# Interface replacements in a nanobody designed against PrtN

## The starting interface

The starting design is a 120-residue nanobody (VHH) that sits against the N-terminal region of the pyocin activator protein PrtN from Alteromonadales. Every structure and effect described here is predicted, and none is measured.

Target sequence: MNTAFALLARYGKSELELREICVDYFGITPETANQKAKAHALPVPTFKLRNSERSPTLVKVEDLAAYIDKQHQAAKEEWDLIQAAKY

Starting design: EVQLVESGGGLVQPGGSLTLSCAASGFTISSYFIAWYRQAPGKKRELVAGILDEDKGYYDDSVKGRFTISRDNAKNSVYLQMNSLRAEDTAVYYCARPEYSRDRGFRIVWGQGTLVTVSS

This is the structural model for those sequences.
Amino acid sequence: MNTAFALLARYGKSELELREICVDYFGITPETANQKAKAHALPVPTFKLRNSERSPTLVKVEDLAAYIDKQHQAAKEEWDLIQAAKY
Amino acid sequence: EVQLVESGGGLVQPGGSLTLSCAASGFTISSYFIAWYRQAPGKKRELVAGILDEDKGYYDDSVKGRFTISRDNAKNSVYLQMNSLRAEDTAVYYCARPEYSRDRGFRIVWGQGTLVTVSS
Repeated sequence: MNTAFALLARYGKSELELREICVDYFGITPETANQKAKAHALPVPTFKLRNSERSPTLVKVEDLAAYIDKQHQAAKEEWDLIQAAKY
Repeated sequence: EVQLVESGGGLVQPGGSLTLSCAASGFTISSYFIAWYRQAPGKKRELVAGILDEDKGYYDDSVKGRFTISRDNAKNSVYLQMNSLRAEDTAVYYCARPEYSRDRGFRIVWGQGTLVTVSS
């Protein structure tokens, strides 16, 4: 199933607020997520539509989808190696 | 009042075609992801297709290549063209606007549904 399609069906928009998704996808609080975004330390790009501190920090659905797919592929490769070693 | 009203359902033979329409009122569709779901008897409601802008439709694998979603912002409407219909496409089809906010969580605005029956 297309990951971006699933995210759109959940959130209804292509730009997600970092504070709304950070616990579920990164395991961090909104405060920590904001600090990491400013430091370019998140595993996805972030941006603001306006140059304002009050403007929410956003993540594109396609970038979050690509991150999810990358994490799954990496985990699957490790799992496959371990299963093969169990012969 | 936000409303979605489906039309165009009916009885069609296998291999046939049908166009579903979803007329929106109370909001402008141009800014929203609009989706089609379907529910066959005894099954869960499942996501079929969705569109956020005029040029990019998203499709479940079971309908890809047979169904086409489109939107007409001037008519505030979304359409589902269904071709090469099969018996397994028999379902009530729902137009939906999914939405999420931290305060209210995940919600869907549903239409009333339109029945599509594919039978010989």

Numbering runs sequentially along each chain, without an antibody scheme. Residues belong to the binder unless marked as the target's.

F33 of CDR1 lies against a helix bearing target F5, L8 and A9, and reaches target G12 in the following loop. Framework L47 also meets target F5. In CDR2, Y58 covers target F5 and L8, and L52 rests on target S14. CDR3 places P98 on target A9, F106 on target R10, and Y100 on target Y11 and E20, while R102 lies near the similarly charged target R19.

Each mutant is made from, and compared with, the best design so far, called the parent sequence.

## CDR1 and CDR3 along the target helix

Carrying F33W, P98M and S101K, the binder is predicted to bind far worse than the parent sequence. The mutant cannot be placed reliably on the target. F33 and P98 both adjoin target A9 in the parent, so enlarging them together may crowd the helix, although the new charge at 101, where serine grazes target E20, could also contribute.

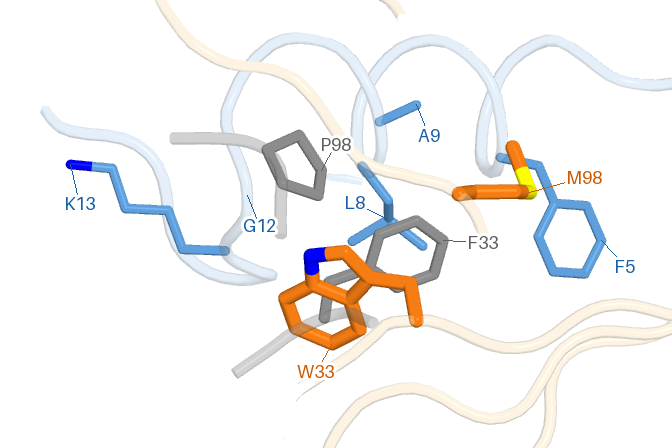
F33W and P98M near target F5, L8, A9 and G12, with old side chains in gray, new ones in orange and target residues in blue. Each close-up shows one of several predicted models, with close polar atoms joined by dashes; some don't hold up in repeat predictions, and the text doesn't count them.

Under F106P, the predicted affinity moves upward. Proline lies against target R10 just as phenylalanine does, so the contacts do not explain the gain. Its restricted backbone may help hold CDR3 in a suitable shape. This mutant becomes the parent sequence.

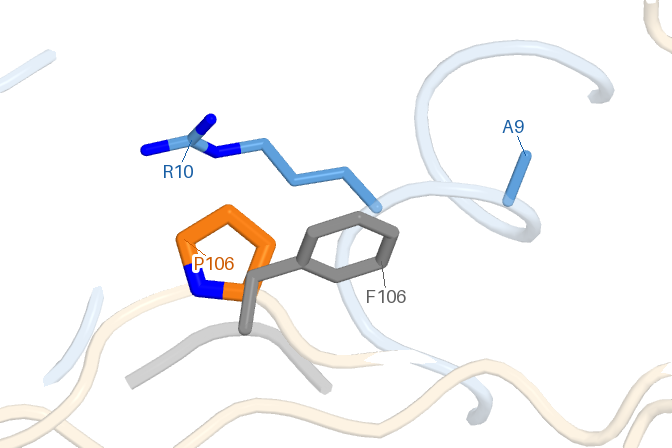
F106P beside target A9 and R10.

## CDR2 and the base of CDR3

For the G50I, K56A and Y59W mutant, the computed strength of binding shrinks sharply. The binder adopts a different pose: I50 presses on target F5, which glycine only brushes, A56 loses a marginal contact with target E62, and position 59 grazes target R10 instead of target F5. Added bulk at 50 or 59 may displace the binder, and the fuller hydrophobic contact brings no net benefit.

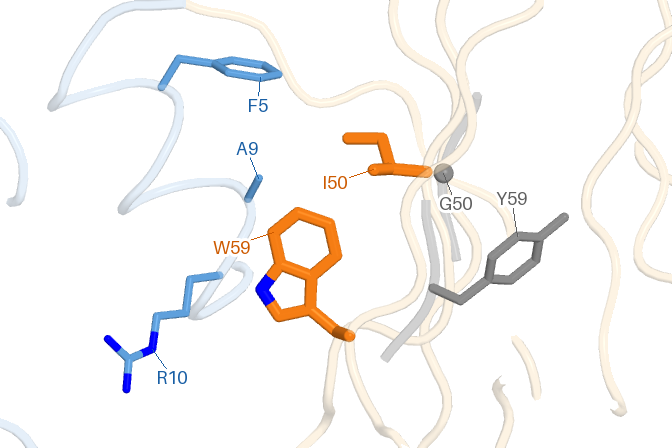
G50I and Y59W near target F5, A9 and R10, with the old binder laid onto the new pose.

In terms of predicted binding, the combination of Y58F, Y59L and E99D is a step backward from the parent sequence. F58 still covers target F5 and L8 but lacks the hydroxyl through which Y58, in this parent, hydrogen-bonds to target E62. L59 remains marginal, and the shorter D99 loses light contact with target R10 and Y11. New contacts of L47 with target A9 and P98 with target G12 do not compensate. The missing hydrogen bond is a plausible cause, though it is not isolated.

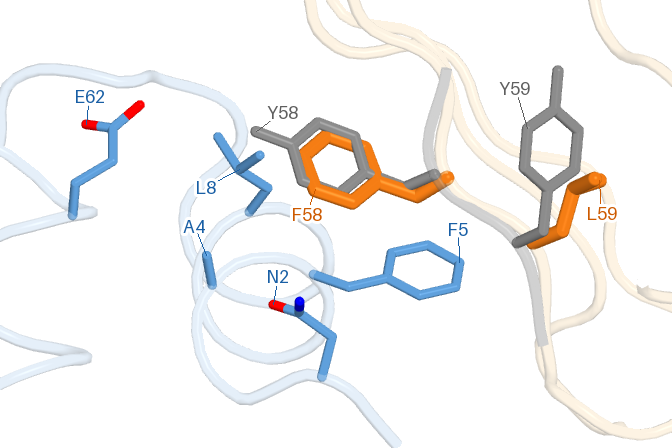
Y58F and Y59L near target F5, L8 and E62.

Carrying L52A and P98A, the binder is expected to bind much like the parent sequence. The alanines only skim target S14 and A9, respectively. Elsewhere, D53 gains a hydrogen bond to target S14 but approaches the similarly charged target E15, and Y100 trades its contact with target E20 for a hydrogen bond to target D24. Gains and losses appear to balance, and the parent is retained.

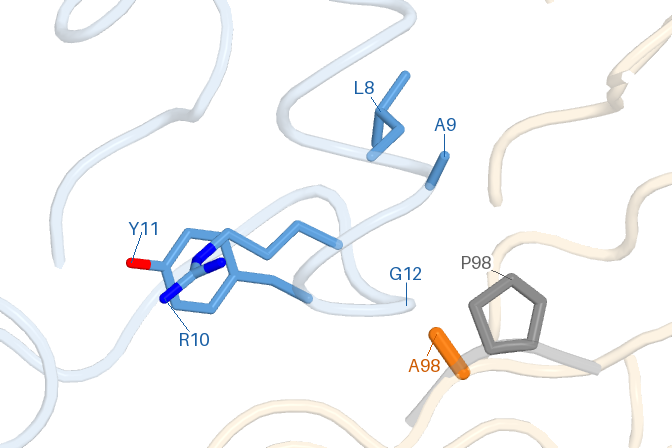
P98A beside target A9, R10, Y11 and G12.

Under L52A, Y58I and P98Y, the modelled affinity moves steeply downward. No dependable pose emerges. Since L52A is tolerated in the preceding mutant, suspicion falls on the loss of the ring and hydroxyl at 58 and on the large tyrosine introduced beside target A9.

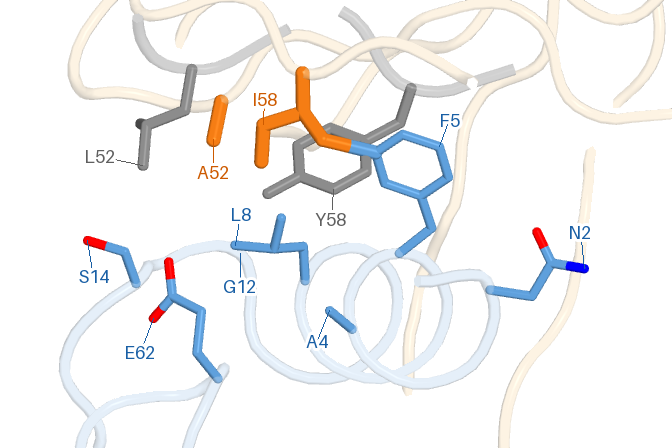
Y58I and L52A near target F5, L8, S14 and E62.

For the E54N and G57T mutant, the predicted strength of binding grows. Neither position contacts the target consistently before or after replacement, while target A9 passes from F33 to L47. The effect may be indirect: threonine could stiffen CDR2, and asparagine removes a negative charge from a loop that approaches target E62. Both replacements join F106P in the parent sequence.

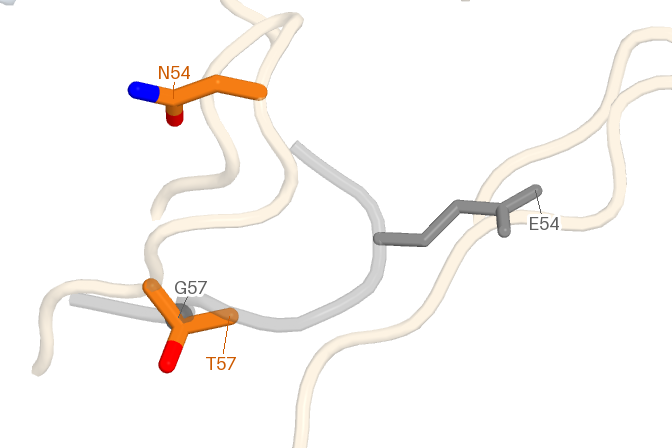
E54N and G57T, with the old binder laid onto the new pose and no target residue close enough to be drawn.

In terms of computed binding, G50D with E99D and P106I is a large step backward. The binder's position becomes uncertain, so new contacts cannot be assigned. G50D may force a charge against the hydrophobic target F5, and P106I gives up the proline beside target R10. Their effects cannot be separated from that of E99D.

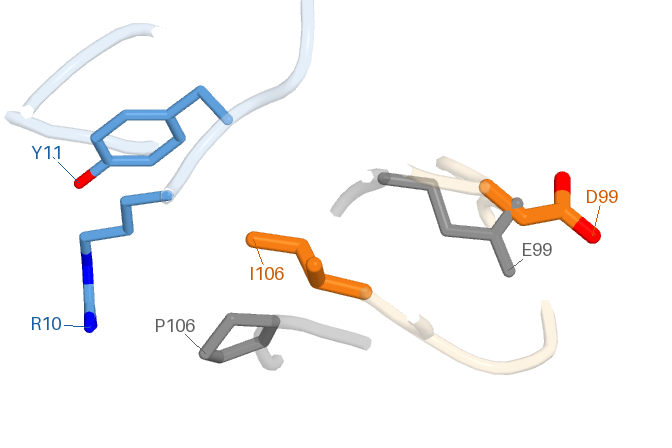
P106I and E99D near target R10 and Y11, with the mutant laid onto the parent's pose.

## Aromatic and charged contacts in CDR2 and CDR3

Carrying Y58I alone, the binder is predicted to bind far worse than the parent sequence. It no longer settles into a reliable pose. Y58 spreads its ring over target F5 and L8 and hydrogen-bonds to target E62, and the shorter, branched isoleucine probably replaces neither function. Hydrophobicity alone appears insufficient here, and this replacement could account for the earlier loss with L52A and P98Y.

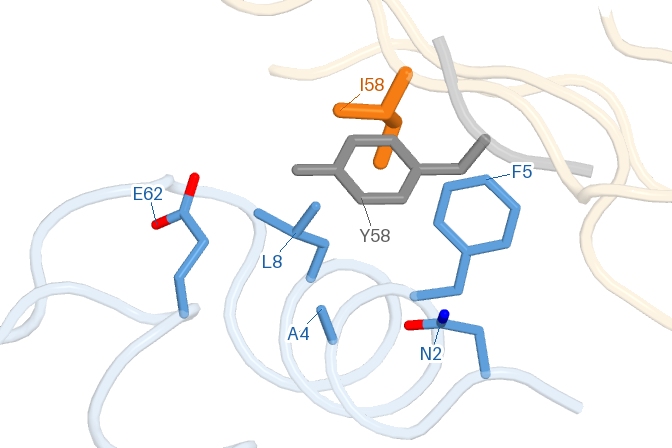
Y58I near target F5, L8 and E62.

Under Y58K, Y59H and R102E, the expected affinity drops sharply. In the parent, R102 lies against target R19 and E20, so reversing its charge could exchange one repulsion for another, but there is no trustworthy pose to show this. Putting lysine in place of the ring over target F5 and L8 is a likely source of the loss.

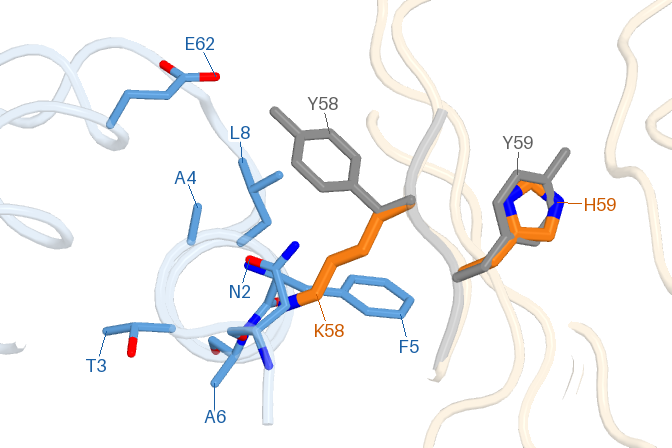
Y58K and Y59H near target F5, L8 and E62, with the mutant laid onto the parent's pose.

For the E99D, R102M and P106I mutant, the modelled strength of binding shrinks greatly. M102 keeps contact with target E20 and sheds both the contact and the charge conflict with target R19. I106 still meets target R10, while D99 loses its light touch on target R10 and Y11. These modest changes do not readily explain so large a loss, which may reflect a looser CDR3 without its proline.

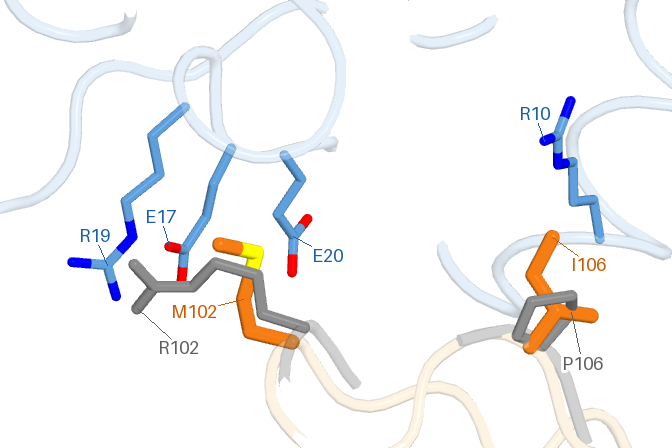
R102M and P106I near target R10, R19 and E20.

In terms of predicted binding, I29V with P98T falls far behind the parent sequence. I29 has no lasting target contact in the parent, P98 rests on target A9, and the mutant has no well-defined placement. Altered internal support for CDR1 or CDR3 is possible, but the contacts do not identify a cause.

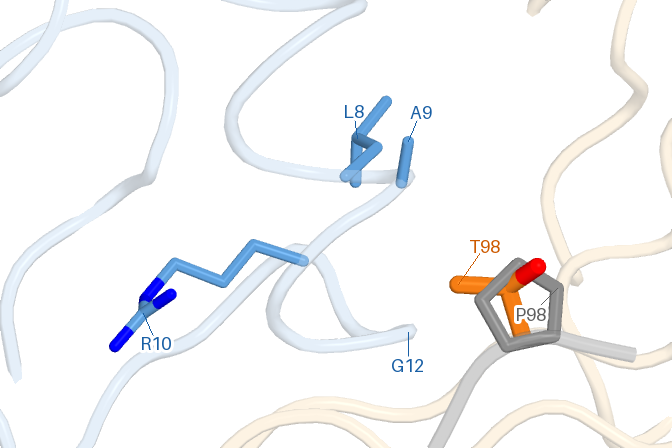
P98T near target L8, A9, R10 and G12, with the mutant laid onto the parent's pose.

Carrying L52F and Y100W, the binder is computed to bind much more weakly than the parent sequence. In the parent, L52 fits against target L8 and S14, and Y100 against target Y11 and E20. Both replacements add bulk and the pose becomes unreliable, suggesting that at least one site has little spare room.

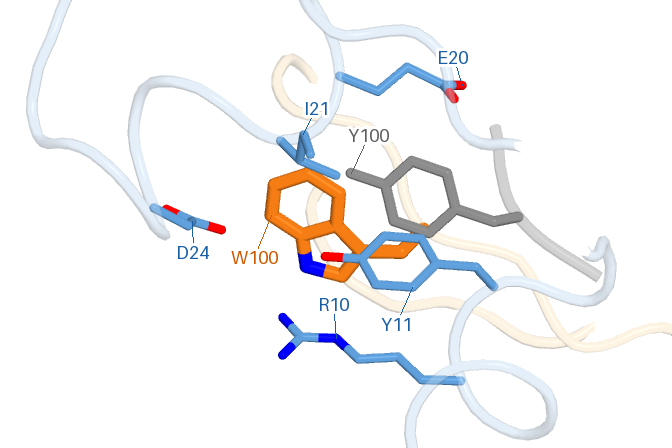
Y100W near target R10, Y11, E20 and D24.

## The end of the target helix and the adjoining loop

Under L52A, P98T and I108T, the predicted affinity moves upward. T98 hydrogen-bonds to the backbone of target A9, which proline, lacking a donor, cannot do in the same way. A52 keeps target L8 but releases target S14, and position 108 still makes no steady contact. F33 regains target A9 and forms a backbone-to-backbone hydrogen bond with target G12, D53 meets target K13, and the charge conflict between R102 and target R19 disappears.

A small residue at 52 and a donor at 98 may together let the binder sit closer to the target loop. L52A and P98T each occur earlier without a gain, so context appears to matter, and T108 may contribute indirectly. All three replacements enter the parent sequence.

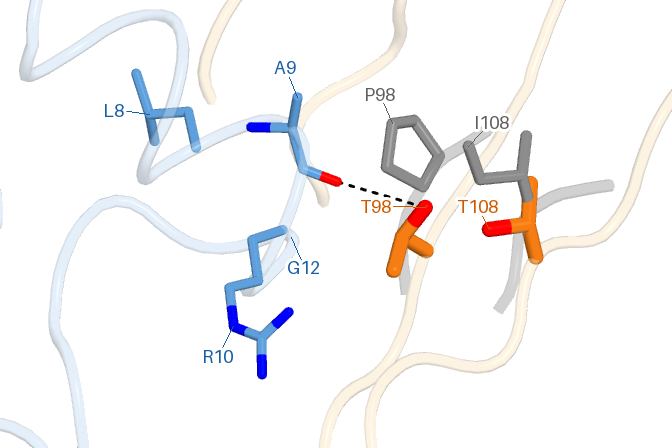
P98T and I108T, shown with target L8, A9, R10 and G12.

For the S31L and A52L mutant, the computed strength of binding shrinks markedly. No convincing pose remains. Leucine at 52 is accommodated in earlier parents but may no longer fit beside target L8 in the adjusted interface. Alternatively, L31 may intrude on target K13, which serine only grazes.

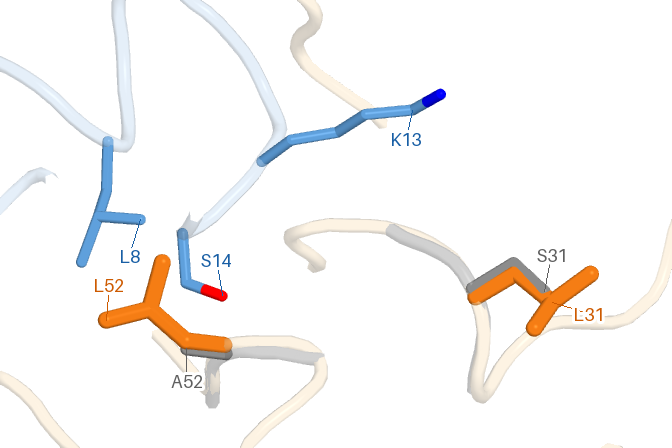
A52L and S31L near target L8, K13 and S14, with the mutant laid onto the parent's pose.

In terms of expected binding, the combination of N54Q, Y58I and T98Y is a major step backward. In the parent, N54 and Y58 both hydrogen-bond to target E62, and T98 to the backbone of target A9. The mutant alters all of these donors and cannot be positioned reliably. Y58I is damaging alone in an earlier parent, so little can be inferred about the other two.

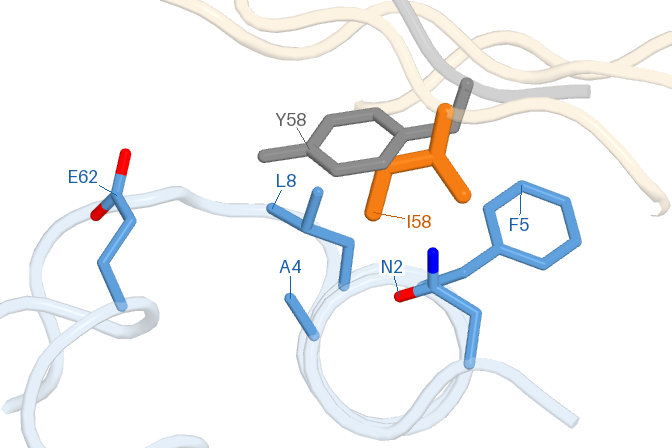
Y58I shown with target N2, A4, F5, L8 and E62.

## The whole interface

The best design carries L52A, E54N, G57T, P98T, F106P and I108T. It is predicted to bind far better than the starting design, and its interface is modelled with confidence.

Final design: EVQLVESGGGLVQPGGSLTLSCAASGFTISSYFIAWYRQAPGKKRELVAGIADNDKTYYDDSVKGRFTISRDNAKNSVYLQMNSLRAEDTAVYYCARTEYSRDRGPRTVWGQGTLVTVSS

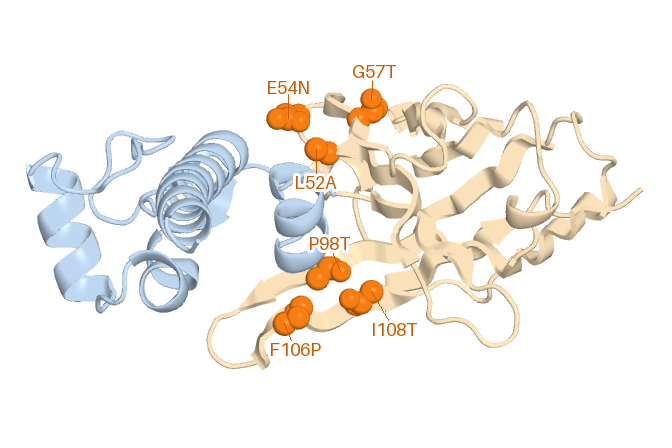
The final complex, with the target in pale blue, the binder in pale orange and side chains that differ from the start as orange spheres.

The predictions favor a binder that covers target F5, L8 and A9 with aromatic residues at 33 and 58, supported by the hydrophobic L47. Tyrosine suits 58 because it also hydrogen-bonds to target E62. Around this core, they favor a small residue at 52 and compact polar side chains: D53 bonding to target S14, N54 to target E62, and T98 to the backbone of target A9. Y32 against target K13, Y100 across target R10, Y11 and E20, and R102 against target E20 and P30 complete the surface, with proline preferred at 106.

The clearest thing to avoid is loss of the ring at 58. The predictions also disfavor mutants with bulk or charge at 50, larger rings at 33 or 100, large side chains at 52 or 98, or aspartate at 99. These further cautions are less certain, because only F106P and Y58I are examined singly.